Student: The target is a eukaryotic cystatin domain-containing protein.

Its sequence is: MSTMVGGVGQARPVDDELRSVVSQVRGDIEAKAGKQFETFEPVSYATQVVAGTHFFIKVNVGDSHLHAKVFRSLPPVSFEVKEVQLGKTAEDPVNSF

The starting minibinder is: SKRNLAEMIKWLKRFLKELEENLEDFVAQGDGSAAEALRKFRKFLRKFQRLVDNGEPSHRKLRKLFEEFAKFPHFAKYRDMFRALFDYYQ

This is the structural model for those sequences.
Amino acid sequence: MSTMVGGVGQARPVDDELRSVVSQVRGDIEAKAGKQFETFEPVSYATQVVAGTHFFIKVNVGDSHLHAKVFRSLPPVSFEVKEVQLGKTAEDPVNSF
Amino acid sequence: SKRNLAEMIKWLKRFLKELEENLEDFVAQGDGSAAEALRKFRKFLRKFQRLVDNGEPSHRKLRKLFEEFAKFPHFAKYRDMFRALFDYYQ
Repeated sequence: MSTMVGGVGQARPVDDELRSVVSQVRGDIEAKAGKQFETFEPVSYATQVVAGTHFFIKVNVGDSHLHAKVFRSLPPVSFEVKEVQLGKTAEDPVNSF
Repeated sequence: SKRNLAEMIKWLKRFLKELEENLEDFVAQGDGSAAEALRKFRKFLRKFQRLVDNGEPSHRKLRKLFEEFAKFPHFAKYRDMFRALFDYYQ
């Protein structure tokens, strides 16, 4: 009985994989947030192995942070922004929604 | 086709890497069930690598290997994902 296998992992600093994901979804994140951001700097993320990958992403948007939940599917690859939470701080944990 | 096989192996490798990292995260948190899962996972990973590196990997062989992987209770939740992936690259 392994309820933790495939749970949300630990937060990691931004890397090239995350930058690639964010480049695909920034517009969708802004659409869901209802505004465009002048500052949009990915900071950290956690992942969950599902039928594809959930990304739980912290983005510095200047005065505050946002957290975004993004799904990357199995092939054929597509991306879906599932949720955006505004008004976060740098210290708010990102690895659960 | 040979291209489909290579792409499928690429995605399987990505999944295995992500799952190993996930298991390592929970082991680091002291989860004993994750430690057992990680030991079984690494034994499987060696079988996978031998097939890919030294065997003659094929869609059928890989599908069979991952069906066996999904028989472990720790990994049974991925059975339908594997079937979908293998069906896509068929």

Tutor: All structures here are modelled, so every effect on binding is a prediction, not a measurement.

Student: What do Leu23→Val, Met81→Leu and Tyr89→Met do to the binder?

Tutor: The modelled interaction gets much weaker, so the starting design remains the parent sequence. There, Leu23 rests on target Val5, Met81 on target Ala51 and Leu74, and Tyr89 on target Pro75. Reshaping these hydrophobic contacts together may spoil the fit, but the mutant cannot be placed reliably, so its contacts are unknown.

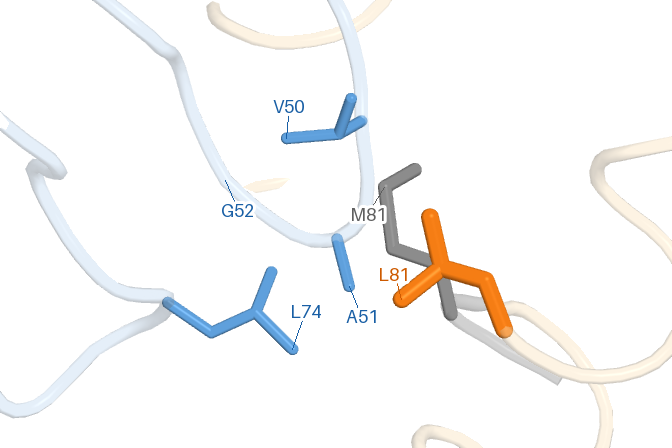
Met81→Leu, with the old side chain in gray, the new one in orange, and target Val50, Ala51, Gly52 and Leu74 in blue. In every panel, a dashed line is a polar contact in that particular model; the text goes by what most predictions agree on, which may be fewer bonds.

Student: What about Glu21→Asp with Lys77→Ile?

Tutor: Computed binding goes down, and the parent sequence stays. Binder position 21 only grazes target Arg12 either way. Lys77 hydrogen-bonds to the backbone of target Val5, whereas Ile77 just leans on that residue, and binder Asn22 loses its bond to target Gly6. The branched isoleucine may fit poorly here, though neither mutation is tested alone.

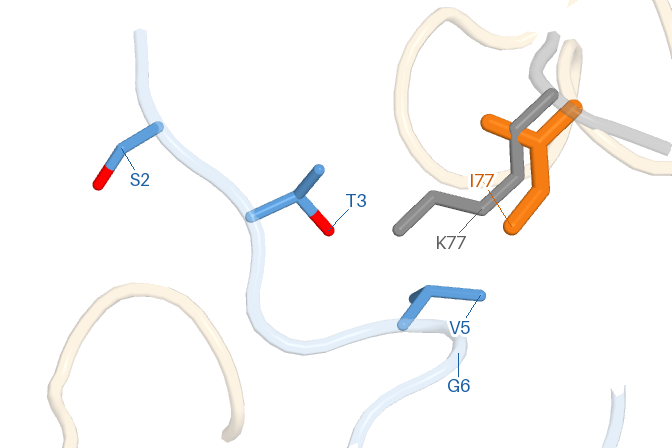
Lys77→Ile beside target Val5 and Gly6.

Student: How do Leu19→Phe and Asp31→Tyr fare?

Tutor: This is a far poorer predicted binder, and it is dropped. Phe19 presses on target Val5 and Val49, which leucine hardly reaches, and Tyr31 keeps the contact with target Met4. However, binder Asn22 loses its hydrogen bonds to the backbone of target Gly6 and Gly7, and binder Phe26 leaves target Val8. The added bulk may displace the target's N-terminal segment.

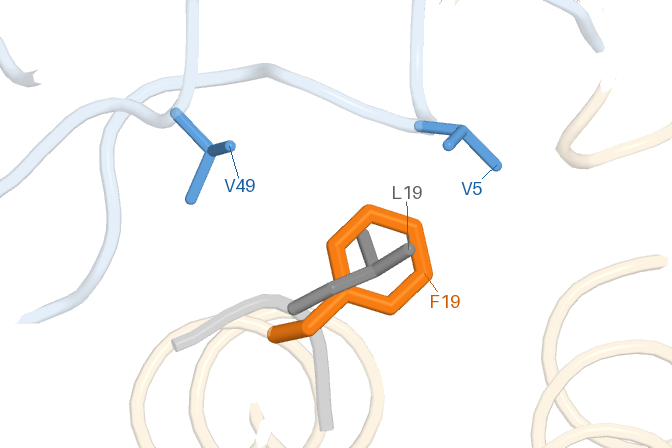
Leu19→Phe with target Val5 and Val49.

Student: And Trp11→Phe with Phe15→Tyr?

Tutor: The modelled interface deteriorates, so neither is kept. Phe11 holds on to target Pro75 but trades target Val77 for Leu74. Tyr15 stays on target Val49, adding contact with target Gly52 and a hydrogen bond to the backbone of target Val50. Perhaps those gains cannot repay shrinking one ring and stripping water from the other's hydroxyl.

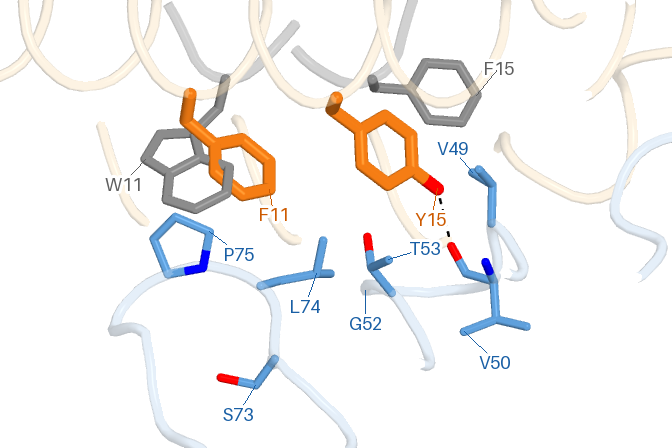
Trp11→Phe and Phe15→Tyr with target Val49, Val50, Gly52, Leu74 and Pro75.

Student: What happens with Phe75→Tyr and Tyr88→Ile?

Tutor: The pair is predicted to be deleterious and is discarded. Either ring at binder position 75 meets target Val5. In helix 4, Tyr88 lies against target Pro75 and Pro76, while Ile88 merely brushes the former. Aromatic faces stack well on proline rings, so losing that arrangement is a plausible cause.

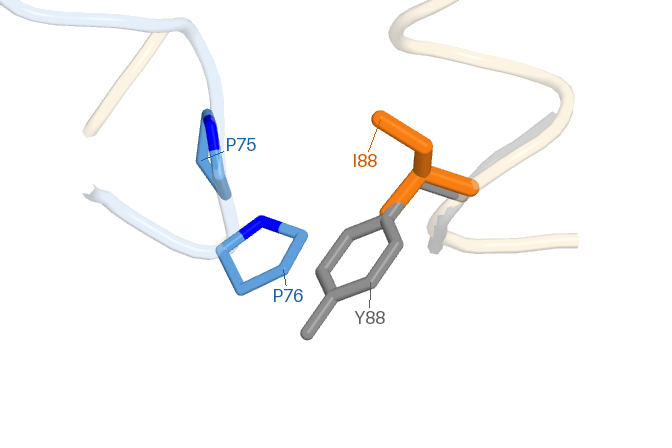
Tyr88→Ile beside target Pro75 and Pro76.

Student: What about Arg14→Met and Glu21→Gln?

Tutor: Computed binding is about the same, and the parent sequence stands. Met14 keeps arginine's contact with target Arg72 without putting a positive charge beside it, and Gln21 remains at the fringe of target Arg12. Removing that apparent repulsion brings no evident benefit in this pair.

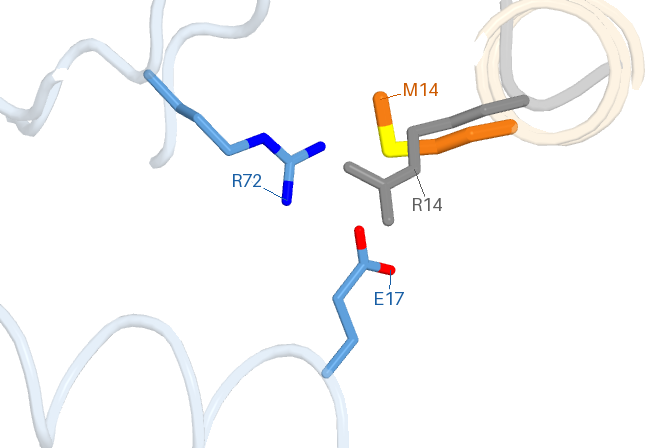
Arg14→Met near target Glu17 and Arg72.

Student: How does the mutant with Phe26→His and Tyr88→Lys do?

Tutor: Its modelled interaction is much weaker, and it is set aside. Phe26, in helix 1, spans target Met4, Gly7 and Val8; His26 keeps only Met4, hydrogen-bonding to its backbone. Lys88 still touches target Pro76 but swaps packing against target Pro75 for a backbone hydrogen bond. New polar bonds seem a poor substitute for broad aromatic surfaces here.

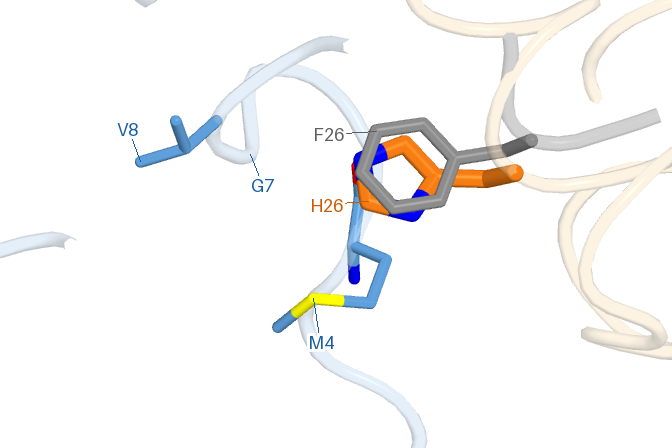
Phe26→His with target Met4, Gly7 and Val8.

Student: And Trp11→Tyr with Phe15→Trp?

Tutor: That gives a poorer predicted binder, so both original rings stay. Tyr11 retains target Pro75 but loses target Val77, while the larger Trp15 finds no partner beyond target Val49. Binder Arg14 also stops packing against target Arg72. Together with the earlier pair, this suggests that ring size and shape matter at one or both positions.

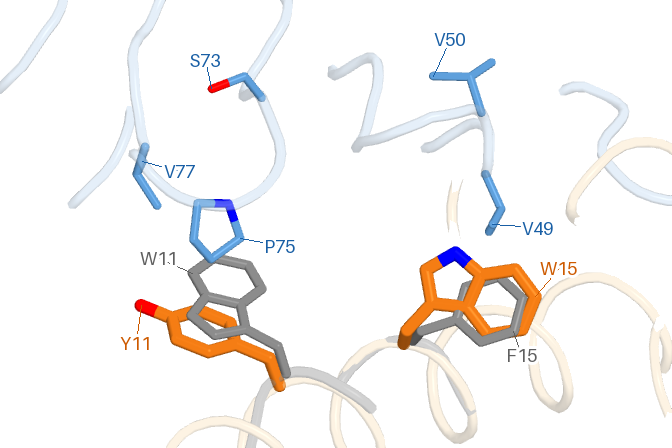
Trp11→Tyr and Phe15→Trp with target Val49, Pro75 and Val77.

Student: What do Gln29→Glu and Ala84→Arg do?

Tutor: The modelled interface improves, and this mutant becomes the parent sequence. Ala84 has no lasting contact, but Arg84 reaches target Leu74, probably using the hydrocarbon part of its long side chain. Binder position 29 only skims target Gln10 before and after. The added reach could explain the gain, although the two effects are not separated.

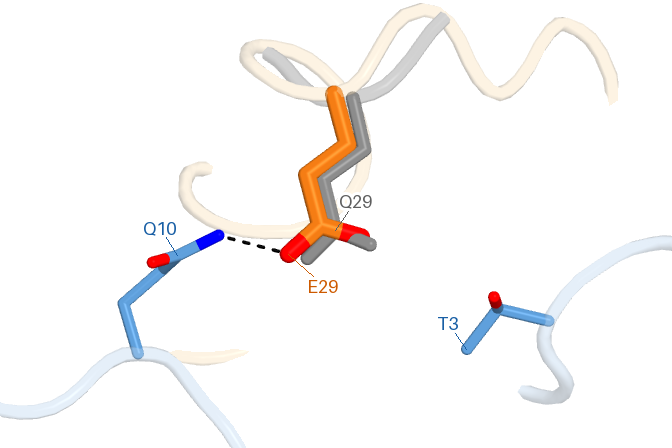
Gln29→Glu near target Thr3 and Gln10.

Student: What about Phe26→Leu with Asp31→Leu?

Tutor: Computed binding goes down sharply, and neither is carried forward. Both leucines settle on target Met4, which Asp31 does not steadily touch in this parent sequence. Phe26's contacts with target Gly7 and Val8 disappear, as does binder Asn22's bond to target Gly6. A flat ring may cover this glycine-rich stretch better than a branched chain.

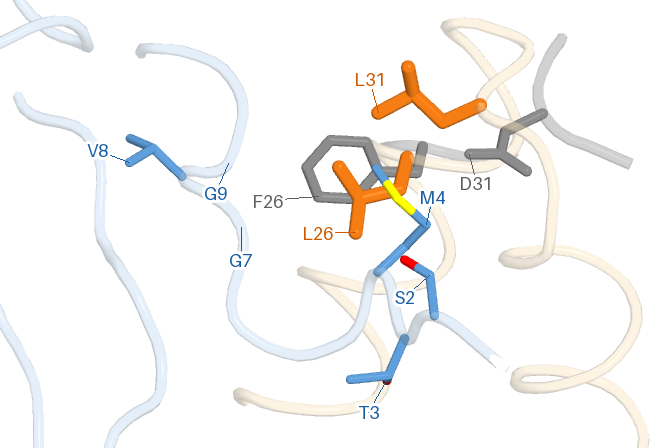
Phe26→Leu and Asp31→Leu with target Met4, Gly7 and Val8.

Student: And Glu18→Ile, Phe26→Leu and Leu85→Ile together?

Tutor: They are predicted to be deleterious, leaving the parent sequence unchanged. Ile18 touches target Val49 but gives up glutamate's salt bridge to target Arg72 and hydrogen bond to target Thr53. Leu26 again leaves target Gly7 and Val8, while Ile85 adds target Leu74 to its Pro75 contact. The losses at 18 or 26 may outweigh the new packing.

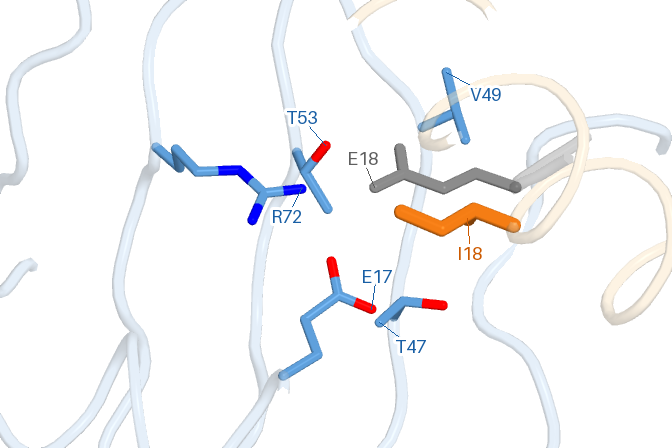
Glu18→Ile with target Val49, Thr53 and Arg72.

Student: How do Ala37→Ile, Lys77→Arg and Arg84→Asn fare?

Tutor: The combination is predicted to be neutral and is not adopted. Ile37, in helix 2, gains packing against target Met4 and Val5, and Arg77 preserves the bond to the backbone of target Val5. Asn84, however, loses target Leu74. Gains and losses may cancel.

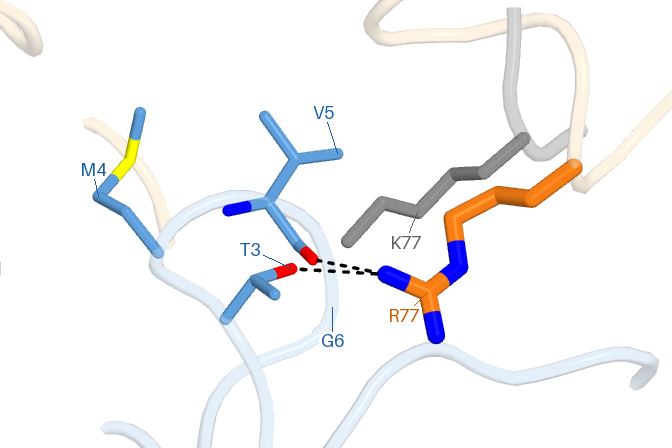
Lys77→Arg beside target Met4, Val5 and Gly6.

Student: What happens with Glu18→Trp, Glu21→Trp and His74→Tyr?

Tutor: The modelled interface deteriorates greatly, and the mutant is dropped. The binder docks differently, with Trp18 on target Val49, Val50 and Ala51, and Trp21 on target Val5 and Gly6. Glu18's polar bonds are gone, and Tyr74 lacks histidine's contact with target Val5. The bulky rings may be incompatible with the original arrangement.

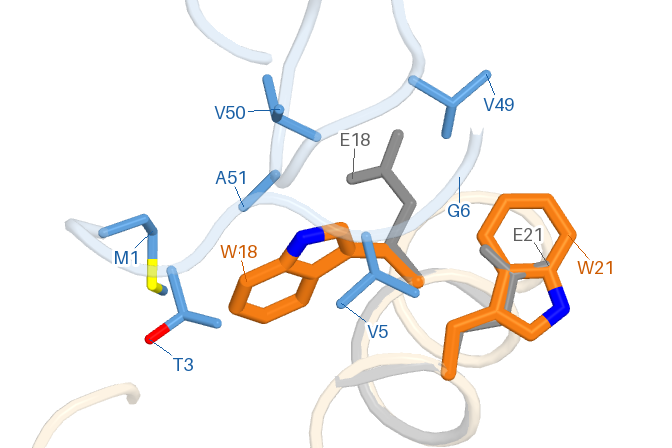
Glu18→Trp and Glu21→Trp, with the old binder overlaid on the new pose, near target Val5, Gly6, Val49, Val50 and Ala51.

Student: What about Glu21→Arg and Ser33→Asp?

Tutor: Computed binding goes up, and both enter the parent sequence. Arg21 lies against target Arg12, which glutamate hardly touches, while binder position 33 has no stable contact either way. Arginines can stack despite their like charges, but these contacts do not clearly explain the gain.

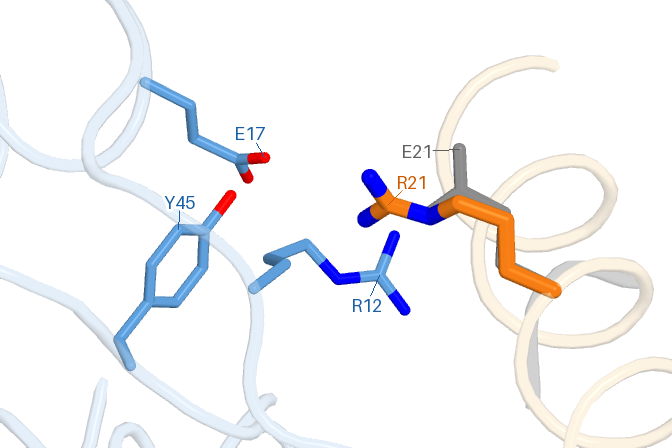
Glu21→Arg with target Arg12, Glu17 and Tyr45.

Student: And Lys10→Ala with Lys17→Arg?

Tutor: The modelled interaction is essentially unchanged, so the lysines stay. Neither helix 1 position engages the target steadily before or after, which probably explains the tolerance.

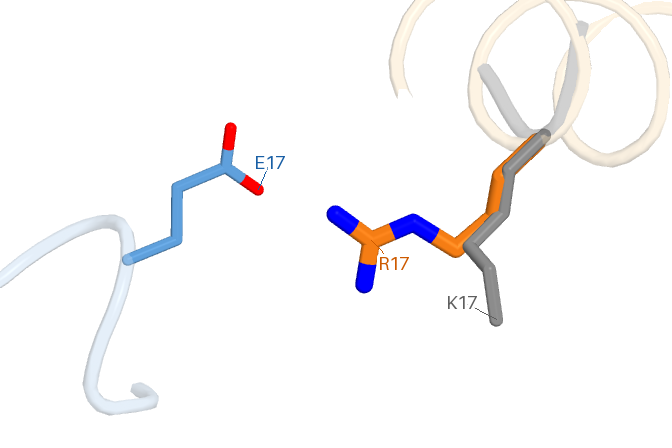
Binder Lys17→Arg near target Glu17.

Student: What do Leu16→Ile and Lys71→Ala do?

Tutor: They are predicted to be neutral, and the parent sequence is retained. These positions, in helices 1 and 3, make no lasting target contact with either the old or the new side chains.

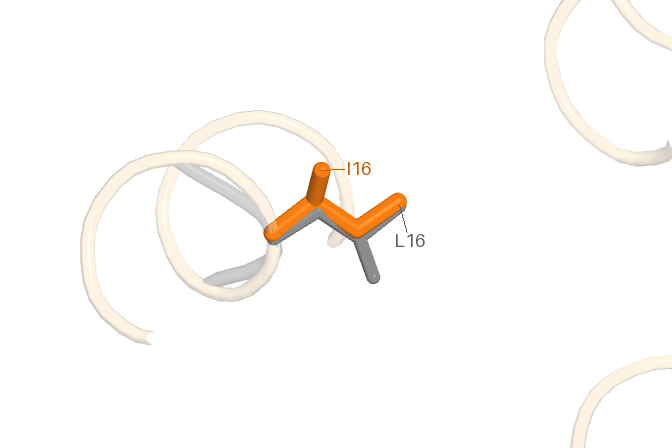
Leu16→Ile, with no target residue near enough to be drawn.

Student: How about Phe41→Leu, Lys77→Met and Asp87→Ala?

Tutor: This mutant is a better predicted binder and becomes the parent sequence. Binder positions 41 and 87 stay off the interface. Met77 gives up lysine's hydrogen bond but lies along target Val5 and Gly6; its flexible, unbranched chain may fit better than isoleucine. Binder Asn22 switches its hydrogen bonds from target Gly6 and Gly7 to target Thr47, and the backbone of binder Arg21 bonds to target Arg12. No single mutation can take the credit.

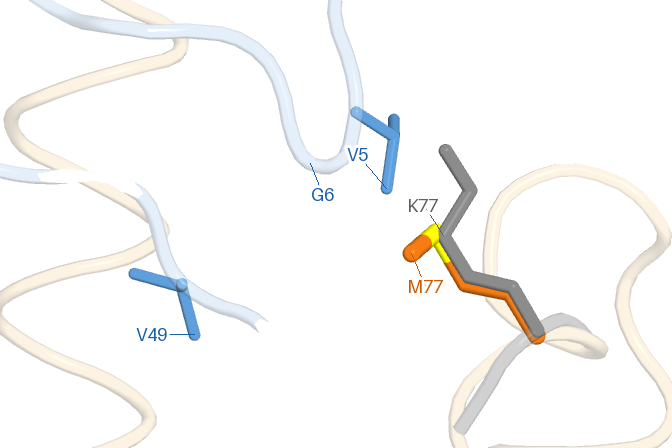
Lys77→Met with target Val5, Gly6 and Val49.

Student: What happens with Glu18→Ala and Arg84→Phe?

Tutor: The modelled interaction gets weaker, so neither is kept. In this parent sequence, Glu18 hydrogen-bonds to target Thr47 and rests against it and target Val49; alanine scarcely reaches the valine. Phe84 meets target Leu74 as arginine does. Hydrogen bonds from binder Arg21 and Glu29 to the target also vanish. Truncating Glu18 seems the likelier cause.

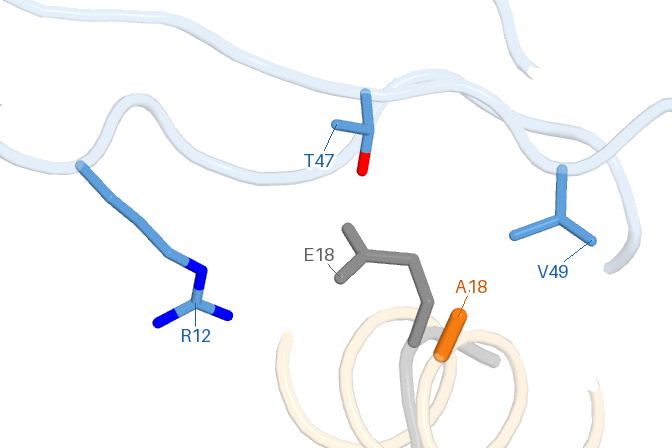
Glu18→Ala with target Arg12, Thr47 and Val49.

Student: Which design comes out best overall?

Tutor: The one carrying Glu21→Arg, Gln29→Glu, Ser33→Asp, Phe41→Leu, Lys77→Met, Ala84→Arg and Asp87→Ala. It is a far better predicted binder than the starting design, and its interface is modelled with confidence.

Its sequence is: SKRNLAEMIKWLKRFLKELERNLEDFVAEGDGDAAEALRKLRKFLRKFQRLVDNGEPSHRKLRKLFEEFAKFPHFAMYRDMFRRLFAYYQ

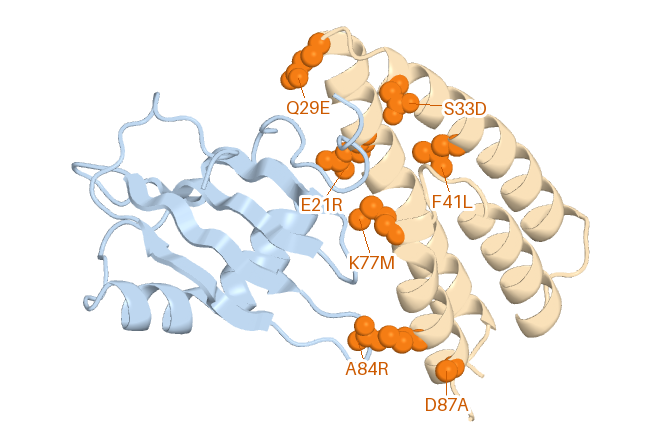
The whole final complex, with the target in pale blue, the binder in pale orange, and side chains that differ from the start as orange spheres.

Student: So what does this target want from a binder?

Tutor: The predictions favor well-fitted hydrophobic cover for three target regions, mainly from helices 1 and 4. The target's N-terminal segment, Met4 to Val8, takes an aromatic ring at binder position 26, supported by nonpolar Leu23, Phe75 and Met77. The region around target Val49 takes binder Phe15 and Tyr78. The target loop from Leu74 to Pro76 takes the binder's aromatic Trp11, Tyr88 and Tyr89, along with the hydrocarbon chains of Met81, Arg84 and Leu85.

They also favor a polar patch on helix 1: Glu18 and Asn22 bonding to target Thr47, Asp25 and Glu29 to target Gln10, and Asp25 forming a salt bridge with target Arg12, with binder Arg21 alongside.

The models disfavor replacing binder Phe26 or Tyr88, swapping the rings at 11 and 15, making 18 nonpolar, and adding bulky rings at 19 and 31 together. Since every mutant combines mutations, these preferences are inferences, but they consistently point to preserving the aromatic anchors and Glu18 while refining the positions around them.